# Shaping a minibinder against a helix-turn-helix regulator

Our target is a helix-turn-helix transcriptional regulator from Moraxellaceae, or possibly one domain of it: MNTHTPAQQATQPPITLPLDGLSRASQLLPFVGIGLSTLWKWTRAGKFPQPIKLSPTITVWKNKDVHAWLNQQAQLADSLPASNDDTNAGGVA

We start from this minibinder: GPPRPPPRTLEEAADQLADEAYEIGMTSLDDIMAVGIDLLEHRTGISIEEAEALFRRWRARRA

A model of the two together, with the target as the first chain:
Amino acid sequence: MNTHTPAQQATQPPITLPLDGLSRASQLLPFVGIGLSTLWKWTRAGKFPQPIKLSPTITVWKNKDVHAWLNQQAQLADSLPASNDDTNAGGVA
Amino acid sequence: GPPRPPPRTLEEAADQLADEAYEIGMTSLDDIMAVGIDLLEHRTGISIEEAEALFRRWRARRA
């Protein structure tokens, strides 16, 4: 079933994360709207929640942490002017 | 650059995924396997066990 269903973009995406539990990258990436490269880079830089390694080959993130991170990003976006101002780095301190 | 050709087999799909992981800076084979197994299963619908076997073969070829 290889259909494009734009209804997922309108109001409430069906790929929501529960508030509790753990998710793999394949579940997070479309929910957060980022690619694997960005996920990896941000995780290593401490700009995204740290994963839990359930085994050497199973890496997951806590859903609570992902939701909190998204809320924090929304708050930061509301506090930034037009996005080309360098004051956006001040919130890190 | 030109897009990569679509893979003809599941083994080619796993190889391409591992190459992509290397290109973005993943150097740990375990990390590449973890993300590769997850995404290969998601993209193709194969079982986790089959995906793991493909990435174990990929890892063995690199040794």

All the structures and binding effects we discuss are computed rather than measured.

## 1. I37->E

The binder bearing I37->E is predicted to engage the target less tightly than the starting design does. I37, in the binder's second helix, rests against target T57. With glutamate there, the complex cannot be placed reliably, so we can only infer that this spot prefers a nonpolar side chain. The starting sequence remains our working design.

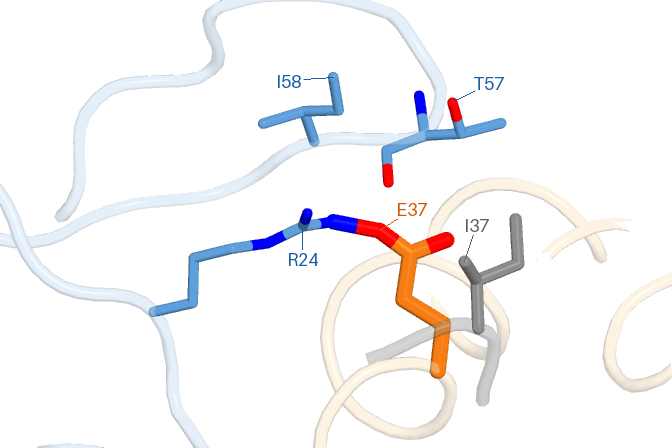
I37->E near target R24, T57 and I58, with the old side chain in gray, the new one in orange and target residues in blue. Throughout, dashed lines are the polar contacts of just the one model drawn; some don't hold up in repeat predictions, and the text doesn't count them.

## 2. D31->S

If D31->S is applied to the binder, binding is predicted to go down. Binder D31, also in helix 2, forms a salt bridge with target K53. Serine is shorter and neutral, so it cannot supply that charge pairing, and no dependable binding mode emerges. We keep the aspartate.

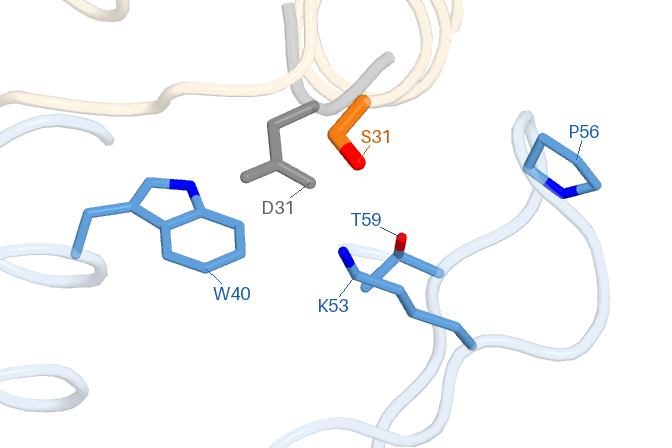
D31->S with target W40, K53, P56 and T59.

## 3. I48->A

Introduced into the binder, I48->A leaves the predicted affinity about the same. This isoleucine in helix 3 only grazes target R24, and alanine makes no lasting contact, so there seems to be little to lose. The working design stays as it is.

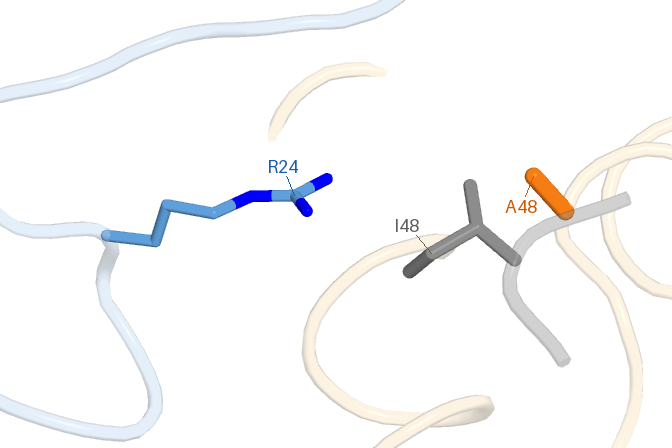
I48->A beside target R24.

## 4. L39->F

The binder bearing L39->F is predicted to engage the target more tightly than the working design does. Leucine at this helix 2 position leans on target S26. Phenylalanine keeps that contact and also reaches target A25, L29 and L36. The larger ring plausibly covers a nonpolar patch that leucine leaves open. We carry F39 forward.

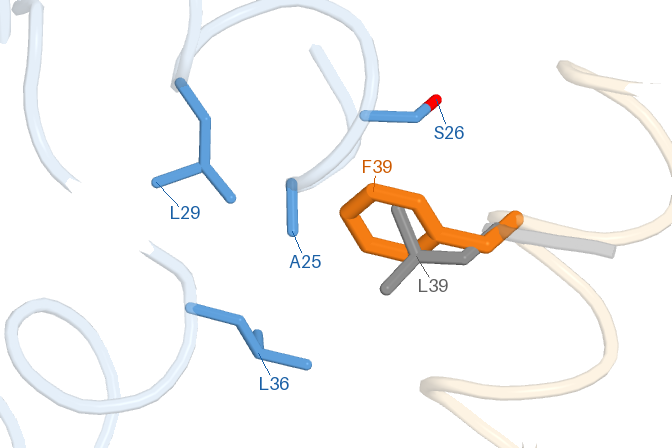
L39->F among target A25, S26, L29 and L36.

## 5. A53->E

If we apply A53->E, predicted binding goes down. Neither residue at this helix 3 position holds a contact with the target. Elsewhere, binder D31 loses the packing against target W40 that it has in the working design. The effect may be indirect, but the contacts don't tell us how. Alanine stays.

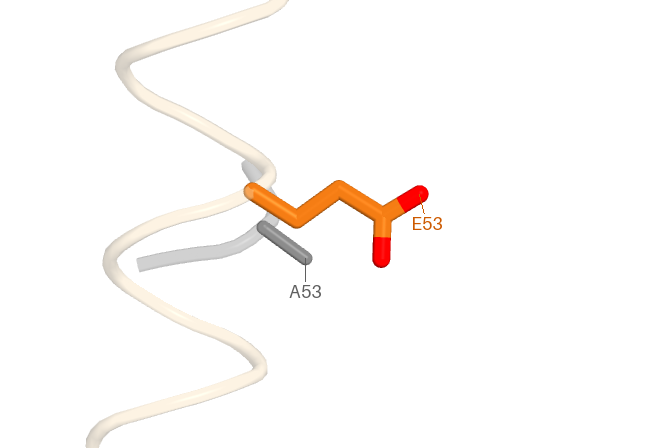
A53->E, with the old binder laid onto the new pose and no target residue close enough to draw.

## 6. D31->E

Introduced into the binder, D31->E gives a predicted affinity that is severely compromised. The aspartate lies against target W40 and pairs with target K53, whereas the glutamate candidate has no trustworthy placement. Notice that the charge is unchanged. Taken together with serine, this suggests that the site needs both a negative charge and aspartate's particular reach. We retain D31.

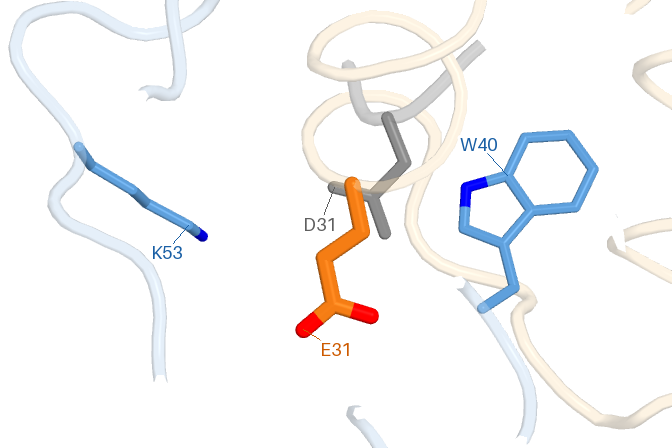
D31->E beside target W40 and K53.

## 7. A34->E

The binder bearing A34->E is predicted to engage the target far less tightly than the working design does. Alanine, in helix 2, sits against target T57. Glutamate keeps that contact, adds packing and a hydrogen bond with target T59, and forms a salt bridge with target K53.

So why the drop? Binder D31 loses its own bridge to that lysine. The new acid seems to compete for the same partner, and its added contacts apparently cannot repay the loss. We keep A34.

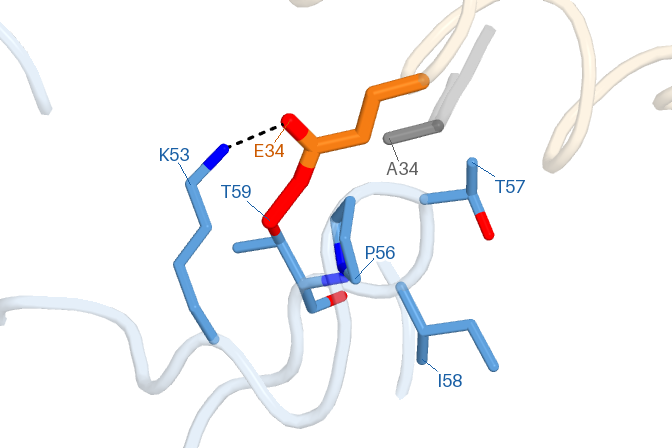
A34->E with target K53, P56, T57, I58 and T59.

## 8. D38->N + E52->D

If D38->N + E52->D is applied, binding is expected to fall sharply. Binder D38, in helix 2, nestles against target R24 and S26, forms a salt bridge with the arginine, and hydrogen bonds to the serine and to the backbone of target A25 and S26. Binder E52, in helix 3, merely brushes target T57.

The candidate yields no reliable complex. Losing the charge at binder position 38 is the natural suspect, but we cannot separate the two mutations. Neither is kept.

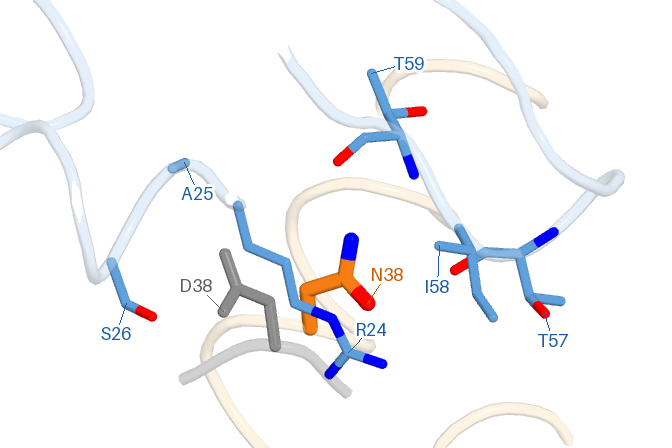
D38->N with target R24, A25, S26, T57, I58 and T59.

## 9. Y22->R

Introduced into the binder, Y22->R gives an improved predicted affinity. Neither tyrosine nor arginine at this helix 1 position touches the target consistently, so contacts don't explain the gain. Arginine might suit the acid-rich helix around it, though that is a guess. R22 joins the working design.

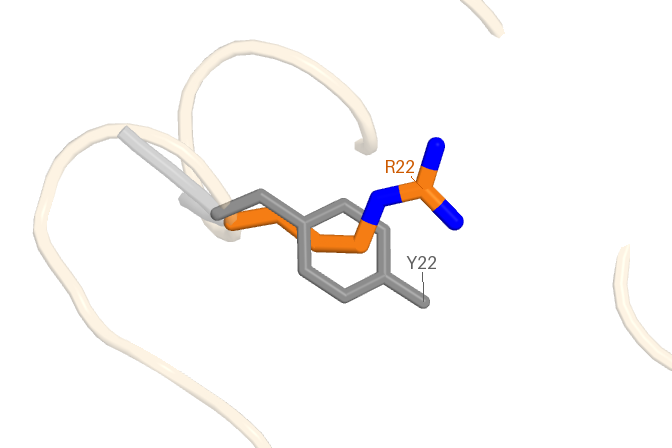
Y22->R, with no target residue near enough to draw.

## 10. D38->E

The binder bearing D38->E is predicted to engage the target much less tightly than the working design does. Aspartate ties together target R24, A25 and S26, while glutamate leaves the binder's position uncertain. Hydrogen bonds are demanding about distance and angle, and one extra methylene may put the carboxylate out of register. D38 stays.

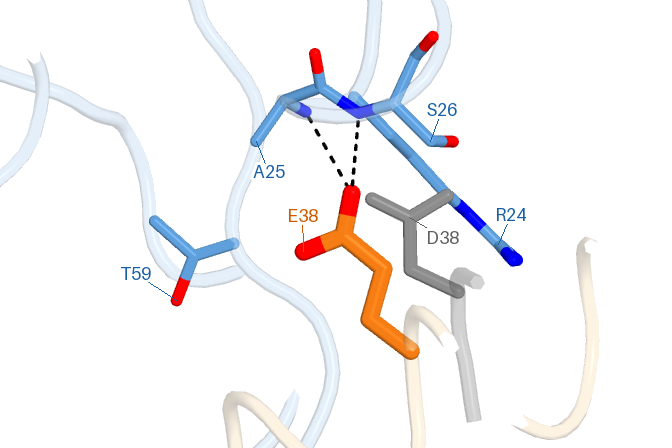
D38->E near target R24, A25, S26 and T59.

## 11. M33->L

If we apply M33->L, predicted binding drops steeply. Methionine, in helix 2, lies against target T57, and with leucine we get no convincing arrangement of the two proteins. Both residues are hydrophobic, so shape may be the issue: a flexible, unbranched chain can settle where a branched one cannot. We keep methionine.

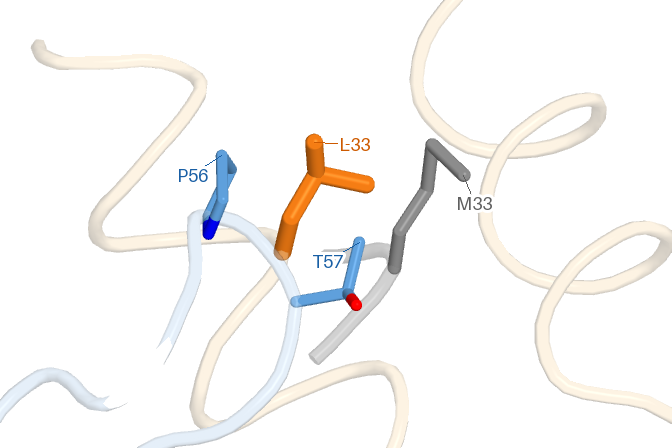
M33->L beside target P56 and T57.

## 12. I24->F + A34->R

Introduced together, I24->F + A34->R give a computed affinity that is badly compromised. Binder I24, in helix 1, touches target L36 and S37, and binder A34 touches target T57. Both replacements add bulk, and their contacts cannot be assigned with confidence. Arginine could also bring positive charge near target K53. The result fits a need for something small at binder position 34, as glutamate suggests, but either mutation could be responsible. We take neither.

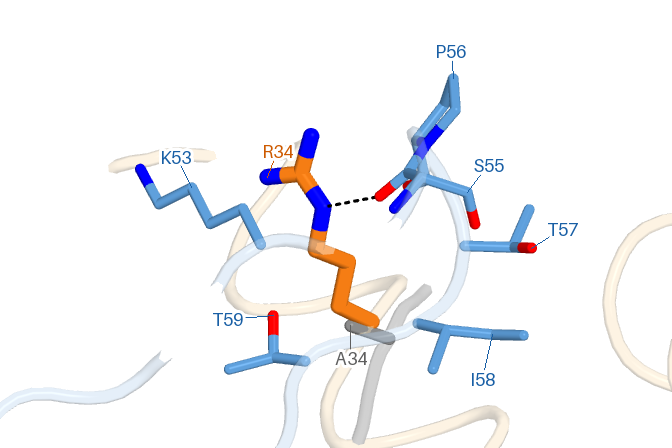
A34->R with target K53, S55, P56, T57, I58 and T59.

## 13. M26->W + D30->A

The binder bearing M26->W + D30->A is predicted to hold the target far less tightly than the working design does. M26, in a binder loop, rests on target W40, and binder D30, in helix 2, meets target P56. The candidate finds no well-defined fit. Tryptophan might crowd the target's own tryptophan, or alanine might give up useful packing, and we can't tell which matters. Both original residues stay.

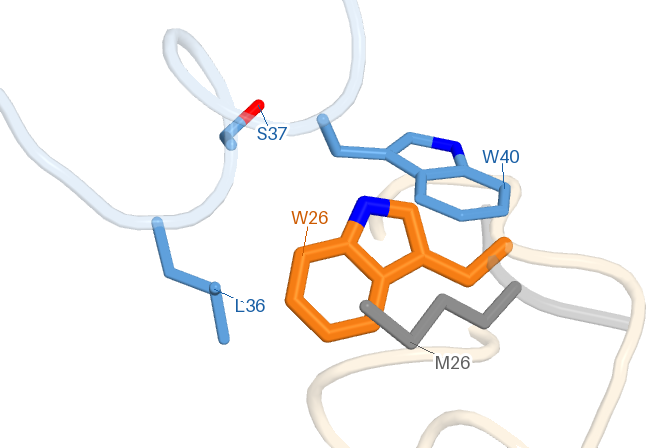
M26->W, with the candidate laid onto the earlier design's pose, near target L36, S37 and W40.

## 14. L17->A

If L17->A is applied to the binder, binding is predicted to go up. This helix 1 position has no steady contact with the target before or after, yet the binder shifts in its site. Binder I24 now reaches target K41, the backbone of binder G25 hydrogen bonds to target R44, and binder M26 settles against that same arginine. In exchange, binder I24 and V35 leave target L36, and binder D38 stops packing against target R24, although their salt bridge survives.

Trimming the leucine may let the binder's helices sit differently, bringing its loop toward the target helix that carries K41 and R44. We carry A17 forward.

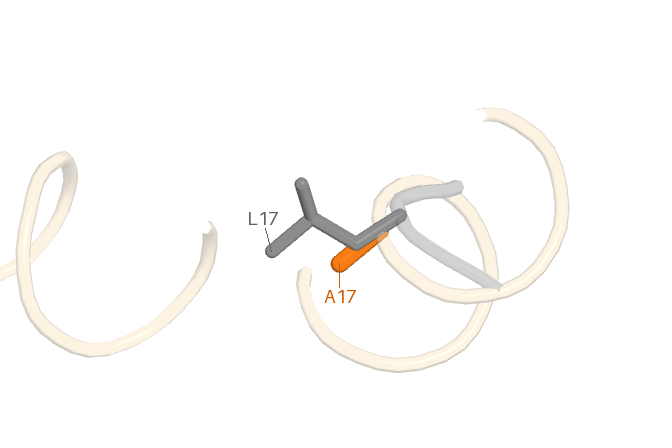
L17->A, with the old binder laid onto the new pose and no target residue within drawing range.

## 15. D38->F

Introduced into the binder, D38->F greatly weakens the predicted affinity. In the shifted arrangement, the aspartate pairs with target R24 and both touches and hydrogen bonds to target W40. Phenylalanine can offer neither the charge nor that hydrogen bond, which probably explains why no credible complex appears. We keep D38.

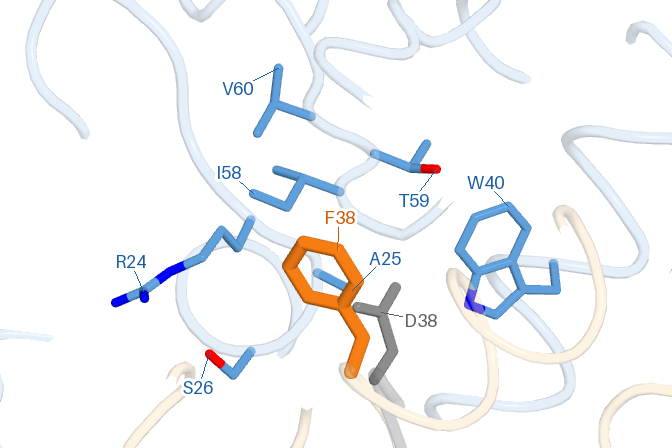
D38->F among target R24, A25, S26, W40, I58, T59 and V60.

## 16. E11->D + E20->D

The binder bearing E11->D + E20->D is predicted to engage the target more tightly than the working design does. Both mutations shorten an acidic side chain in helix 1, and neither position makes a persistent target contact in either form. The contacts offer no clear explanation, and we can't credit one mutation over the other. Both go forward.

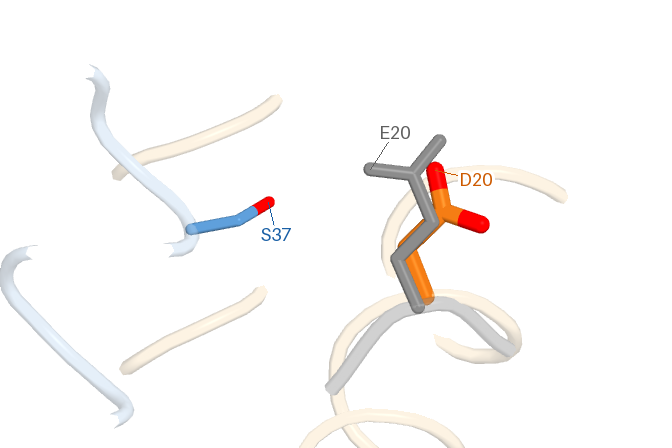
E20->D near target S37.

## 17. D38->E

If we apply D38->E to this newer working design, predicted binding goes down by a large margin. Aspartate here bridges to target R24, lies against target L36 and W40, and hydrogen bonds to the tryptophan. Glutamate only skims those residues, along with target A25, S26 and T59. In both arrangements, then, charge alone appears insufficient. Aspartate remains.

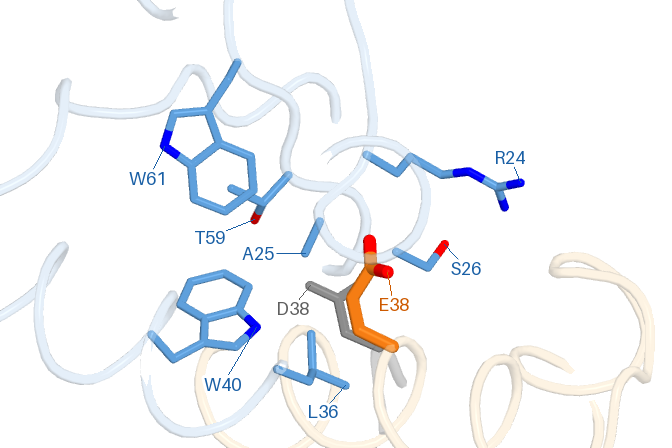
D38->E with target R24, A25, S26, L36, W40, T59 and W61.

## 18. E41->K

Introduced into the binder, E41->K gives a modelled affinity that is heavily compromised. This helix 2 glutamate forms a salt bridge with target R24. Lysine makes no stable contact and is presumably repelled by the arginine. The losses extend to helix 3, where binder I48 comes away from target R24 and binder E52 from target I58. We keep E41.

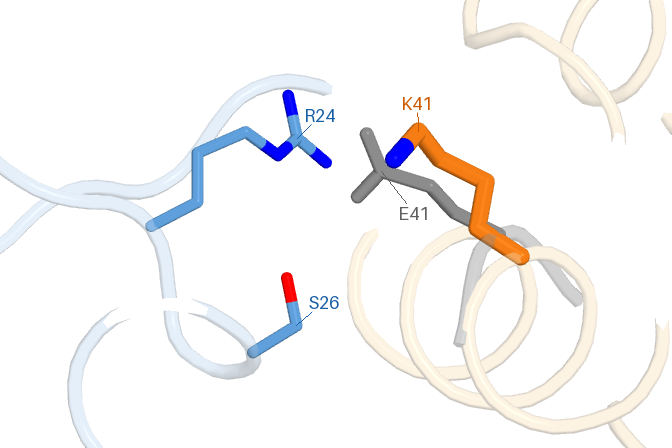
E41->K beside target R24 and S26.

## What this target wants from a binder

The best design carries E11->D + L17->A + E20->D + Y22->R + L39->F. It is predicted to bind far better than the starting design, with a confidently modelled interface.

Here is its sequence: GPPRPPPRTLDEAADQAADDAREIGMTSLDDIMAVGIDFLEHRTGISIEEAEALFRRWRARRA

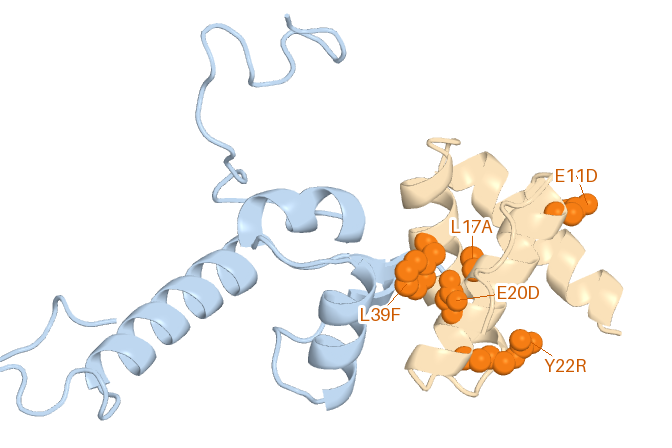
The whole final complex, with the target in pale blue, the binder in pale orange and side chains that differ from the start as orange spheres.

The predictions favor an interface built on the binder's second helix, with precisely placed acids. Binder D31 pairs with target K53, while binder D38 and E41 pair with target R24. At binder positions 31 and 38, aspartate is preferred even over glutamate.

Around those charges, they favor fitted nonpolar side chains on the binder: flexible M33 and small A34 against target T57, isoleucine over glutamate at 37, and aromatic F39, which ends up against target L36 and S37. Binder I24 and M26 cover the target helix around W40, and binder D30 meets target P56, though none of these three is changed alone. Binder V35, H42, I48 and E52 complete the packing, with little evidence about their preferences.

Away from the contacts, the predictions favor binder A17, R22 and the D11 and D20 pair, for reasons that remain uncertain. They argue against resizing or neutralizing the key aspartates, reversing the charge at binder position 41, putting leucine at 33 or glutamate at 53, and adding an acid at 34 that competes for the target's lysine.